Designing a minibinder against a Clostridium DUF6291 domain-containing protein

The target is a DUF6291 domain-containing protein from Clostridium, possibly a single domain of it: MAEKKSFVLYTDSRPQWEKLTDEQAGRVIKAAFTYSDIGEAPNFEAFPMEDLMFSVLKAQLDRDATKWEVSKKARSEAGKKGAEARWNKDE

The starting minibinder is: QDLEKELEEAEDRVADKLENTDDDEEIQKAYLEFVDMPMEYLLSIDSSSSGSSSAEKAEKRKLAKNALKRIKKFLRELLKRRRASSSSSSSSQ

Computed backbone of the complex, before any changes:
């Protein structure tokens, strides 16, 4: 079950974001949300500035998803053991 | 044009940083610093108004396009290293 994820933009990113026009930045941030939601990445081949920034965000989002998946497994296994002690296959 | 040389140096730096930290803020900073130079290169193509022929600009755009492909491939390879690292930790080939 995929949940909506969050990501953080640290203020140190401002210089790179300011190299984009408002329209370029809007395209990139909306693409990041879409990619985070459904895994679809737009084709920015004709838009090199957006392509660069989105490639960075995608790399970060992919890394965050890997870390979240590992953390989710650890929490799920711990919670599963507790719940299984009450309701599970010992029946 | 020195774009590829600068990319190689930047790739080595960012790969080293990303292998040595799990701090999300430092990682985002490293990614953004990595693309800062390619973004400046792209902006310089558009701002180059004197002396540039259309053939020169087309060549610079071709180099930028190739650099973009290289950057995207590099970021994919970094992700693969992070995935392998999280499952077996510290192993590099």
């Amino acid at each position: 079950m995929a949940e909506k994820k969050s990501f953080v933009l640290y203020t140190d990113s401002r210089p790179q974001w300011e190299k984009l026009t408002d329209e370029q930045a809007g395209r990139v941030i909306k693409a990041a949300f879409t990619y985070s939601d459904i895994g679809e990445a737009p084709n920015f081949e004709a838009f090199p500035m957006e392509d660069l920034m989105f490639s960075v965000l995608k790399a970060q989002l992919d890394r965050d998803a890997t870390k979240w998946e590992v953390s989710k497994k650890a929490r799920s296994e711990a919670g599963k053991k507790g719940a299984e002690a009450r309701w599970n296959k010992d029946e | 044009q020195d774009l590829e040389k600068e990319l190689e140096e930047a790739e080595d730096r960012v790969a080293d940083k990303l292998e040595n930290t799990d701090d999300d803020e430092e990682i985002q900073k490293a990614y953004l610093e990595f693309v800062d130079m390619p973004m400046e290169y792209l902006l310089s193509i558009d701002s180059s108004s004197s002396g540039s022929s259309s053939a020169e600009k087309a060549e610079k755009r071709k180099l930028a396009k190739n650099a973009l492909k290289r950057i995207k491939k590099f970021l994919r390879e970094l992700l693969k290293r992070r995935r392998a690292s999280s499952s077996s930790s510290s192993s590099s080939q």

Nothing here is measured in an experiment: both the structures and the effects on binding are computational predictions.

Should D36->Q + R83->Y in the binder be considered a gain-of-binding mutant? No, predicted binding is about the same. On binder helix 2, Q36 keeps the hydrogen bond to target Q16 but trades a salt bridge with target K19 for simple packing. On helix 3, R83 only grazes target T66, whereas tyrosine lies against target R63, T66 and K67. Gains and losses may cancel, and the starting design remains the running best.

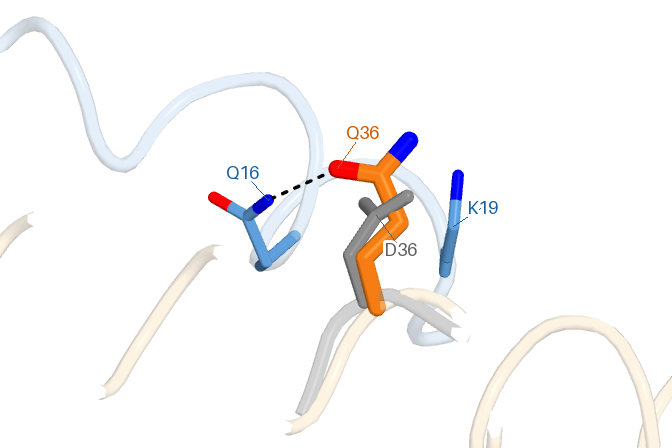
D36->Q is shown with the old side chain in gray, the new one in orange, and target Q16 and K19 in blue. Dashes in these pictures mark polar contacts in a single prediction; the description keeps to bonds found in a majority of the models.

Would you expect P38->L + L42->I to loosen this binder's hold on the target? No, it is predicted to tighten it. Both helix 2 positions keep their partners, target L52 for position 38 and target P48 and M49 for position 42, while binder M39 gains contact with target M53. Leucine suits a helix better than proline and may seat this nonpolar stretch more firmly, though neither swap is tested alone. Both are carried into the running best.

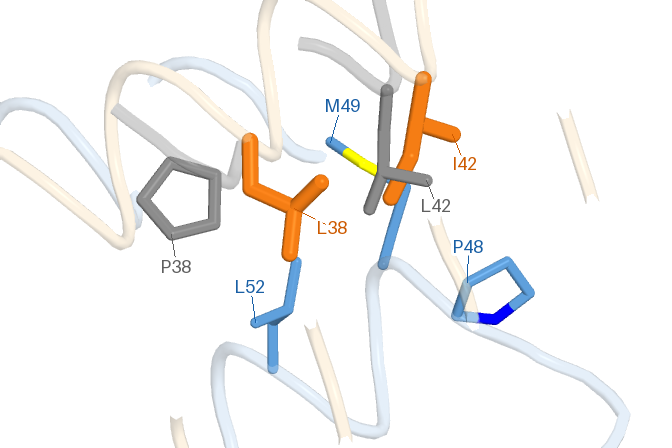
P38->L and L42->I are shown with target P48, M49 and L52.

Does the D36->S + M39->Q mutant bind less or more avidly than the running best in the model? Far less avidly, by prediction. Binder M39, on helix 2, rests among target Q16, K19, M49, L52 and M53. Glutamine reaches most of these and hydrogen-bonds to the backbone of target Q16, but a polar amide probably suits this greasy patch poorly. Binder S36 also reduces the salt bridge with target K19 to a hydrogen bond.

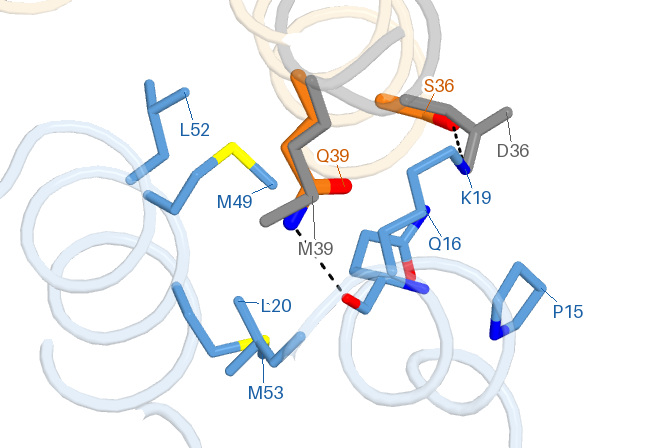
D36->S and M39->Q are shown with target residues including Q16, K19, M49, L52 and M53.

If the running best acquires L38->Y + R83->D, which direction does binding move? Steeply downward, the prediction says. Binder Y38 still meets target L52, and D83 forms salt bridges with target R63 and K67. However, the binder shifts: its L32 and V35 leave target V56, and its D24 loses a salt bridge to target R63. The ring may be too bulky, or the new aspartate may pull the binder out of place.

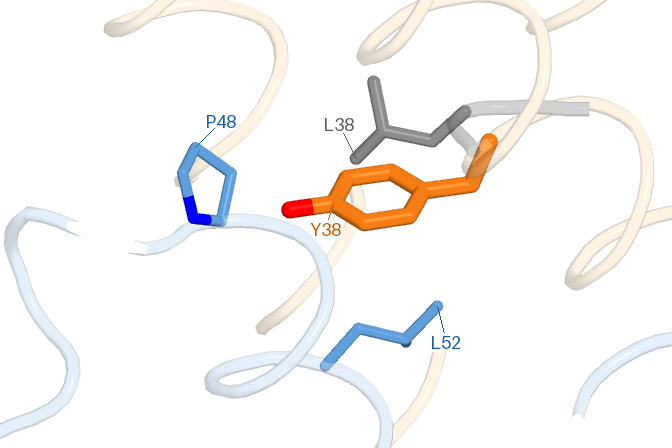
L38->Y is shown with target P48 and L52.

Should L32->F + K72->I count as a gain-of-binding mutant? No, it is predicted to lose binding. Binder L32, on helix 2, touches target D12 and V56 and makes a backbone hydrogen bond to target Q16, while phenylalanine only leans on that glutamine. On helix 3, I72 contacts target S55 and A59 but cannot keep the lysine's salt bridge with target D51. The added nonpolar surface apparently fails to repay these losses.

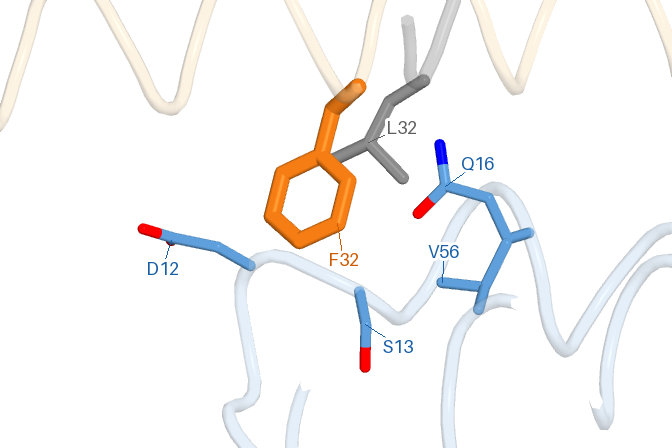
L32->F is shown with target D12, S13, Q16 and V56.

Would you expect L32->A + L38->A to loosen the binder's hold? Yes, the modelled hold loosens. Binder A32 merely brushes target Q16, without the leucine's contacts to target D12 and V56, and A38 scarcely reaches target L52. Binder V35 also loses target L52. The methyl groups probably leave unfilled space along helix 2, although the cost cannot be divided between the swaps.

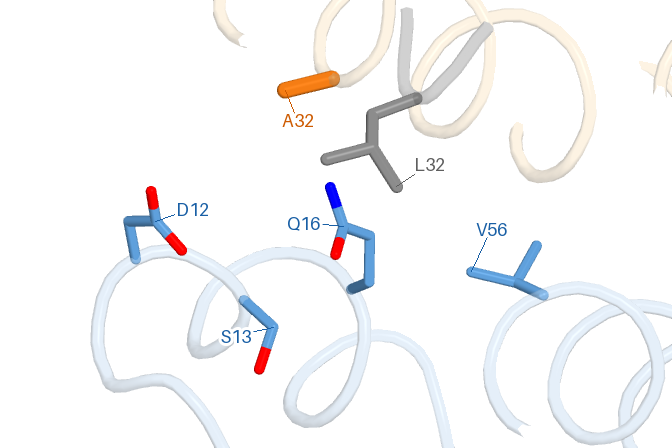
L32->A is shown with target D12, S13, Q16 and V56.

Is the Y31->E + L38->A mutant expected to bind less or more avidly than the running best? Less avidly, as computed. Binder Y31, on helix 2, lies against target V56. Glutamate instead forms a salt bridge with target R63, while binder D24 switches from that arginine to target K67. Binder A38 still touches target L52 here, but offers less surface. Rearranged charge pairs seem a poor exchange for nonpolar packing.

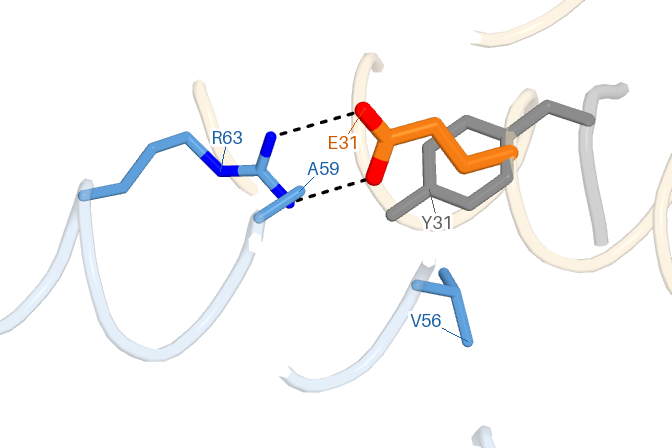
Y31->E is shown with target V56, A59 and R63.

Suppose the running best acquires I71->V + R83->L: which way does binding move? Probably nowhere; the prediction stays about flat. On binder helix 3, valine keeps the isoleucine's contact with target L52, and L83 settles against target T66, which arginine only skims. Binder L32 loses target V56. These modest changes seem to offer no net benefit, and neither swap is kept.

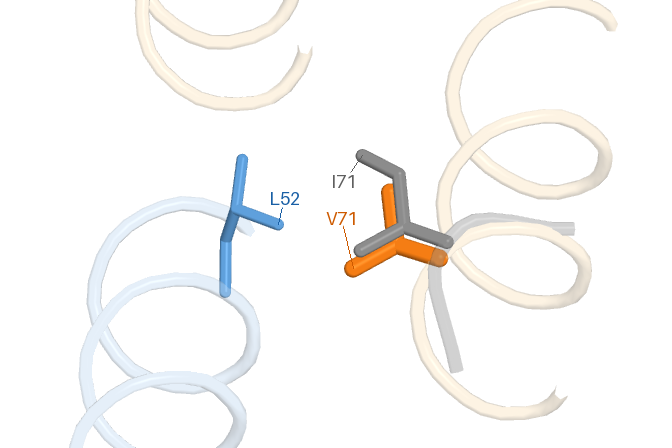
I71->V is shown with target L52, with the old binder laid onto the new pose.

Is L32->A + M39->A a gain-of-binding mutant? No, it shows a large predicted loss. Binder A32 has no stable partner on the target. Binder A39 only skims target K19, M49 and L52, and loses the methionine's reach to target Q16 and M53. Shortening both side chains probably hollows out the middle of the interface, and the salt bridge from binder D24 to target R63 disappears too.

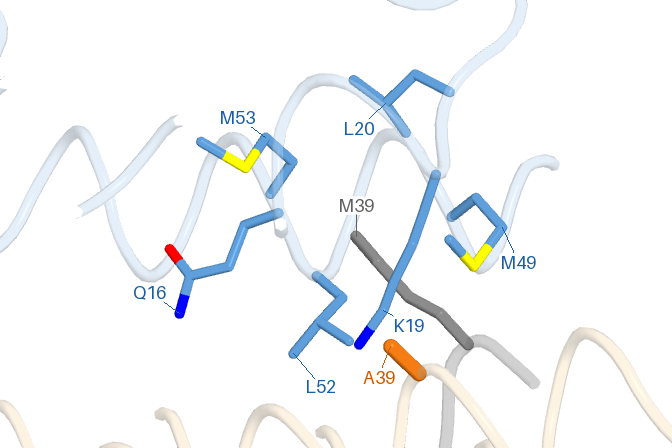
M39->A is shown with target Q16, K19, L20, M49, L52 and M53.

Would you expect L38->Y + R82->H to loosen the hold on the target? Yes, the predicted hold loosens greatly. Binder Y38 stays against target L52. On helix 3, H82 gives up the arginine's contact with target R63, and ending that close approach of positive charges brings no rescue. Both mutants carrying Y38 fare very poorly, which suggests that the ring fits badly, though the contacts show no clear reason and neither mutant isolates it.

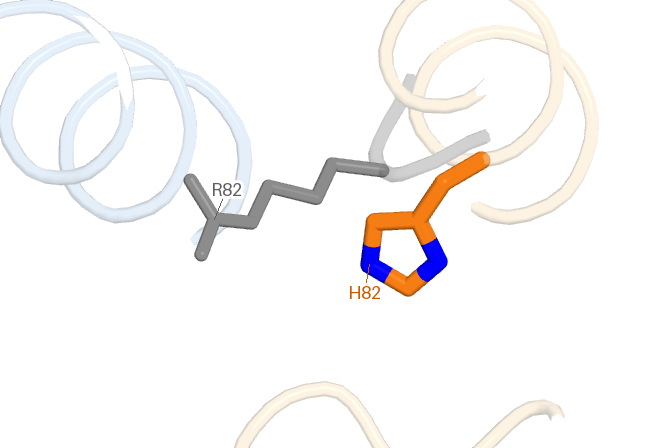
R82->H is shown with the old binder laid onto the new pose and no target residue near enough to draw.

Should the Q28->K + M39->K mutant bind less or more avidly than the running best? Far less avidly, according to the prediction. Beforehand, binder Q28 on helix 2 hydrogen-bonds to target D12, and binder M39 sits against target M49, L52 and M53. The mutant cannot be placed reliably on the target, so its contacts are unknown. Burying a lysine's charge in that nonpolar patch is a plausible cause, but K28 may contribute.

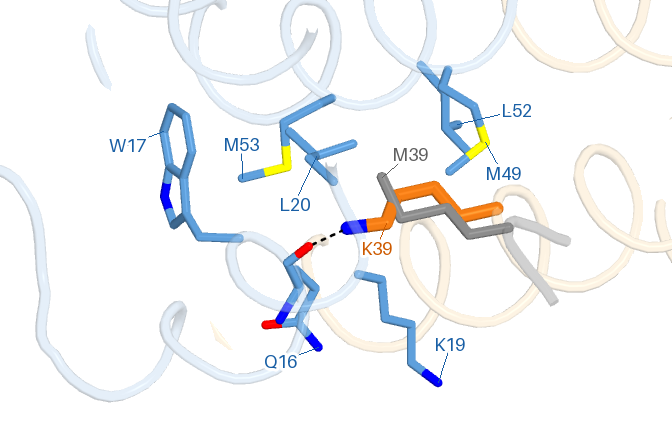
M39->K is shown with target residues including Q16, K19, M49, L52 and M53.

If the running best takes on Y31->R + I71->V, where does binding go? Downward, most likely, in the model. Binder R31 keeps contact with target V56 and adds target A59, but V71 no longer holds target L52, and binder D24 loses its salt bridge with target R63. Since V71 appears earlier in a neutral mutant, suspicion leans toward R31, which replaces a broad ring with a flexible, charged chain.

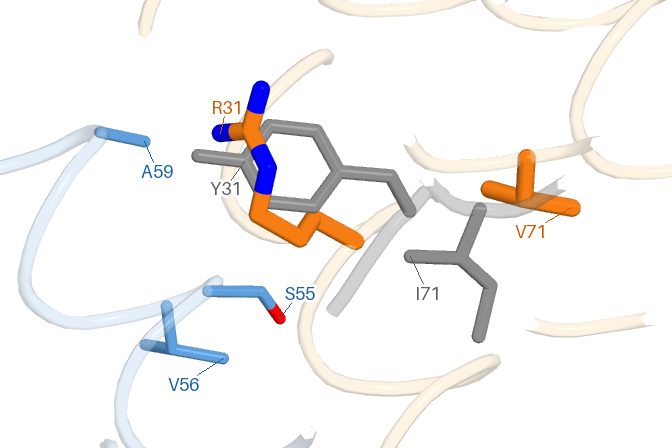
Y31->R and I71->V are shown with target S55, V56 and A59, with the old binder laid onto the new pose.

Should L32->F + L38->S be considered a gain-of-binding mutant? No, computed binding falls. This time binder F32 keeps the backbone hydrogen bond to target Q16 and touches target D12, S13 and Q16, but it again misses target V56. The small, polar S38 hardly reaches target L52, which binder V35 also leaves. Poorer cover of these nonpolar target residues may explain the decline.

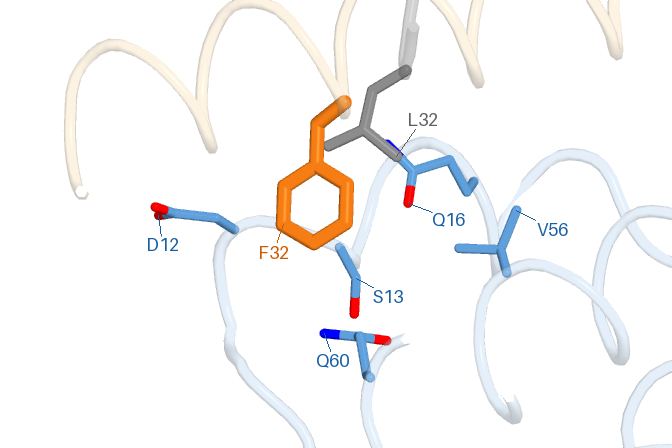
L32->F is shown with target D12, S13, Q16, V56 and Q60.

Would you expect Q28->R + D36->S to loosen the binder's hold? No, the predicted hold tightens. Where binder Q28 only hydrogen-bonds to target D12, arginine forms a salt bridge with it, lies against target Y10 and hydrogen-bonds to target Q60. Binder S36 keeps a hydrogen bond to target Q16 but gives up the salt bridge with target K19. Arginine's reach and charge seem the likelier source of the gain, though it is not tested alone. Serine's presence here also points toward M39->Q as the trouble in their earlier pairing. R28 and S36 both join the running best.

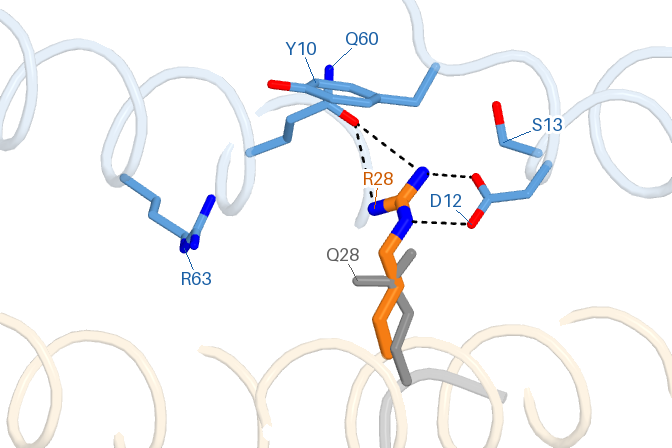
Q28->R is shown with target Y10, D12, S13, Q60 and R63.

Can you tell whether the I42->M + L43->M mutant is predicted to bind less or more avidly than the running best? Less avidly, in the model. On binder helix 2, M42 keeps target P48 but loses target M49, while M43 keeps target M49 and adds target K19. Binder L32 also loses its backbone hydrogen bond to target Q16. Flexible methionines may fit this edge less snugly than branched side chains do.

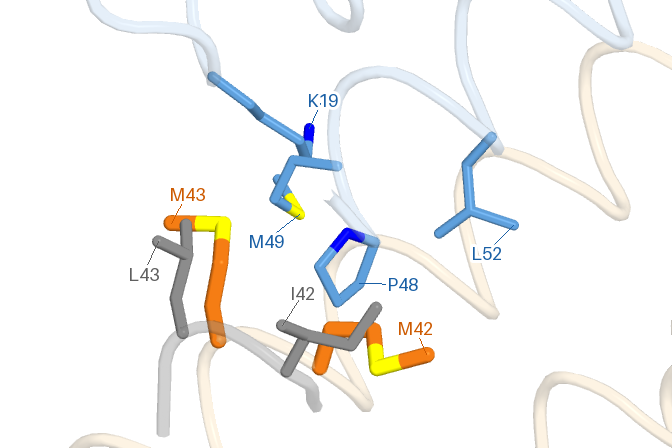
I42->M and L43->M are shown with target K19, P48, M49 and L52.

Suppose the running best acquires L43->M + L79->R: which direction does binding move? Downward, the computation suggests. Binder M43 again touches target K19 as well as M49. On helix 3, R79 finds no lasting partner, whereas leucine rests against target D62, and binder L68 loses target P48 and D51. Both mutants with M43 decline, so it may be a shared liability, although each carries another swap.

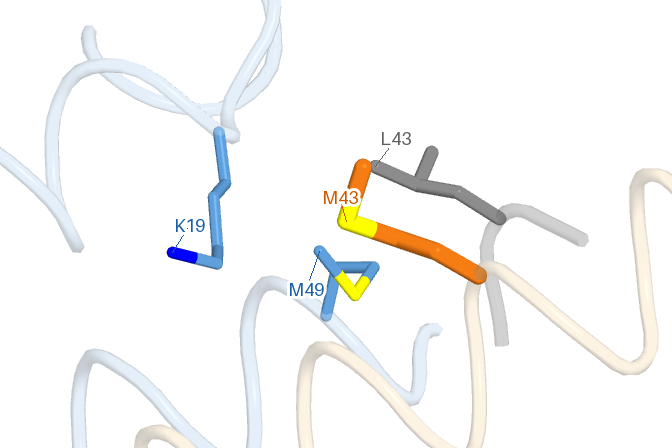
L43->M is shown with target K19 and M49.

Does V35->Q + L79->A qualify as a gain-of-binding mutant? Yes, it is predicted to gain binding. On binder helix 2, Q35 touches target Q16, L52 and V56 just as valine does, while A79 drops the contact with target D62. Elsewhere, binder Y31 regains target V56, binder D24 settles against target R63, and binder M39 exchanges target M53 for L20. A subtle reseating is possible, but the contacts do not clearly explain the gain. Both swaps enter the running best.

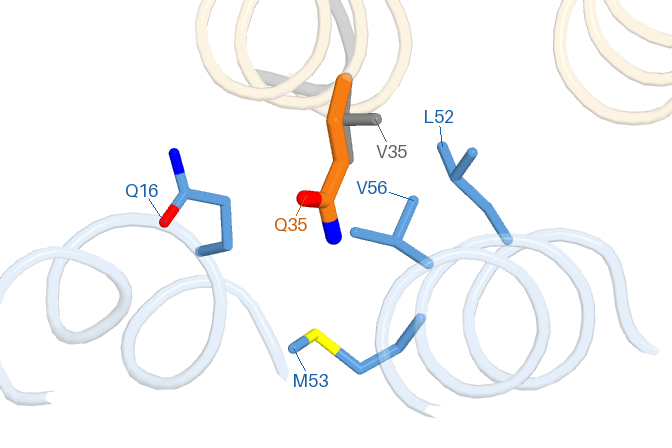
V35->Q is shown with target Q16, L52, M53 and V56.

Would you expect L32->N + S86->E to loosen the hold on the target? Yes, it loosens in the prediction. Binder N32 keeps the backbone hydrogen bond to target Q16 and adds a hydrogen bond to target D12. On helix 3, E86 only grazes target T66, much as serine does. Meanwhile, hydrogen bonds vanish between binder R28 and target Q60, and between binder R82 and the backbone of target A59. The new polar contact may disturb more useful ones, and neither swap is kept.

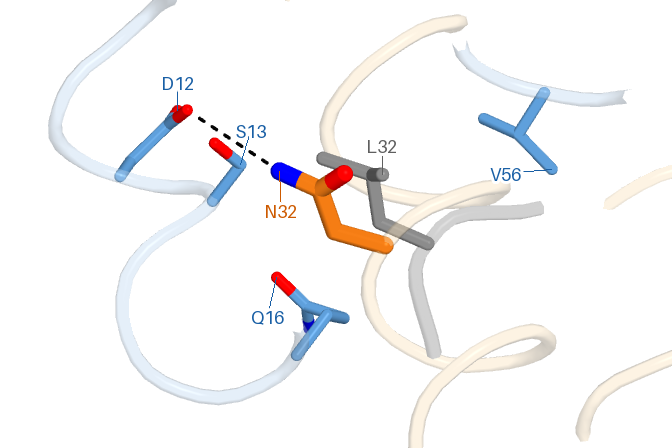
L32->N is shown with target D12, S13, Q16 and V56.

The best design overall carries Q28->R + V35->Q + D36->S + P38->L + L42->I + L79->A. It is predicted to bind far better than the starting design, and its interface is modelled with confidence. Its sequence is: QDLEKELEEAEDRVADKLENTDDDEEIRKAYLEFQSMLMEYILSIDSSSSGSSSAEKAEKRKLAKNALKRIKKFLRELAKRRRASSSSSSSSQ

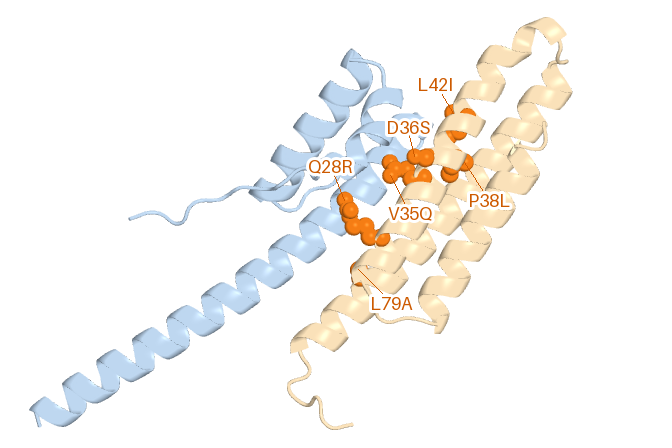
The whole final complex is shown with the target in pale blue, the binder in pale orange and the side chains that differ from the start as orange spheres.

Taken together, the predictions favor a binder whose helix 2 covers the nonpolar patch around target M49, L52 and V56 with well-fitted side chains. On the binder, that means methionine at 39, leucine at 38, branched I42 and L43, and the ring of Y31. Leucine is also preferred at 32, although its steady contact in the final model is through the backbone. Helix 3 supports this face, with binder L68 and I71 against target L52 and binder L75 against target S55, V56 and A59.

Around that core, the predictions favor matched polar partners. Binder R28 links target Y10, D12 and Q60, binder S36 hydrogen-bonds to target Q16, and binder D24, E40 and K72 form salt bridges with target R63, K19 and D51, respectively. Binder Q35, spanning target Q16 and the nonpolar patch, is favored together with a small alanine at 79.

The predictions most strongly disfavor mutants with a polar, charged or tiny residue at binder position 39, or tyrosine at 38. They also go against small residues at 38, charges at 31, methionine at 43, and phenylalanine, alanine or asparagine at 32. Because all swaps come in pairs, these preferences are inferences, but they suggest that a new salt bridge or hydrogen bond is most likely to help when the nonpolar core stays well packed.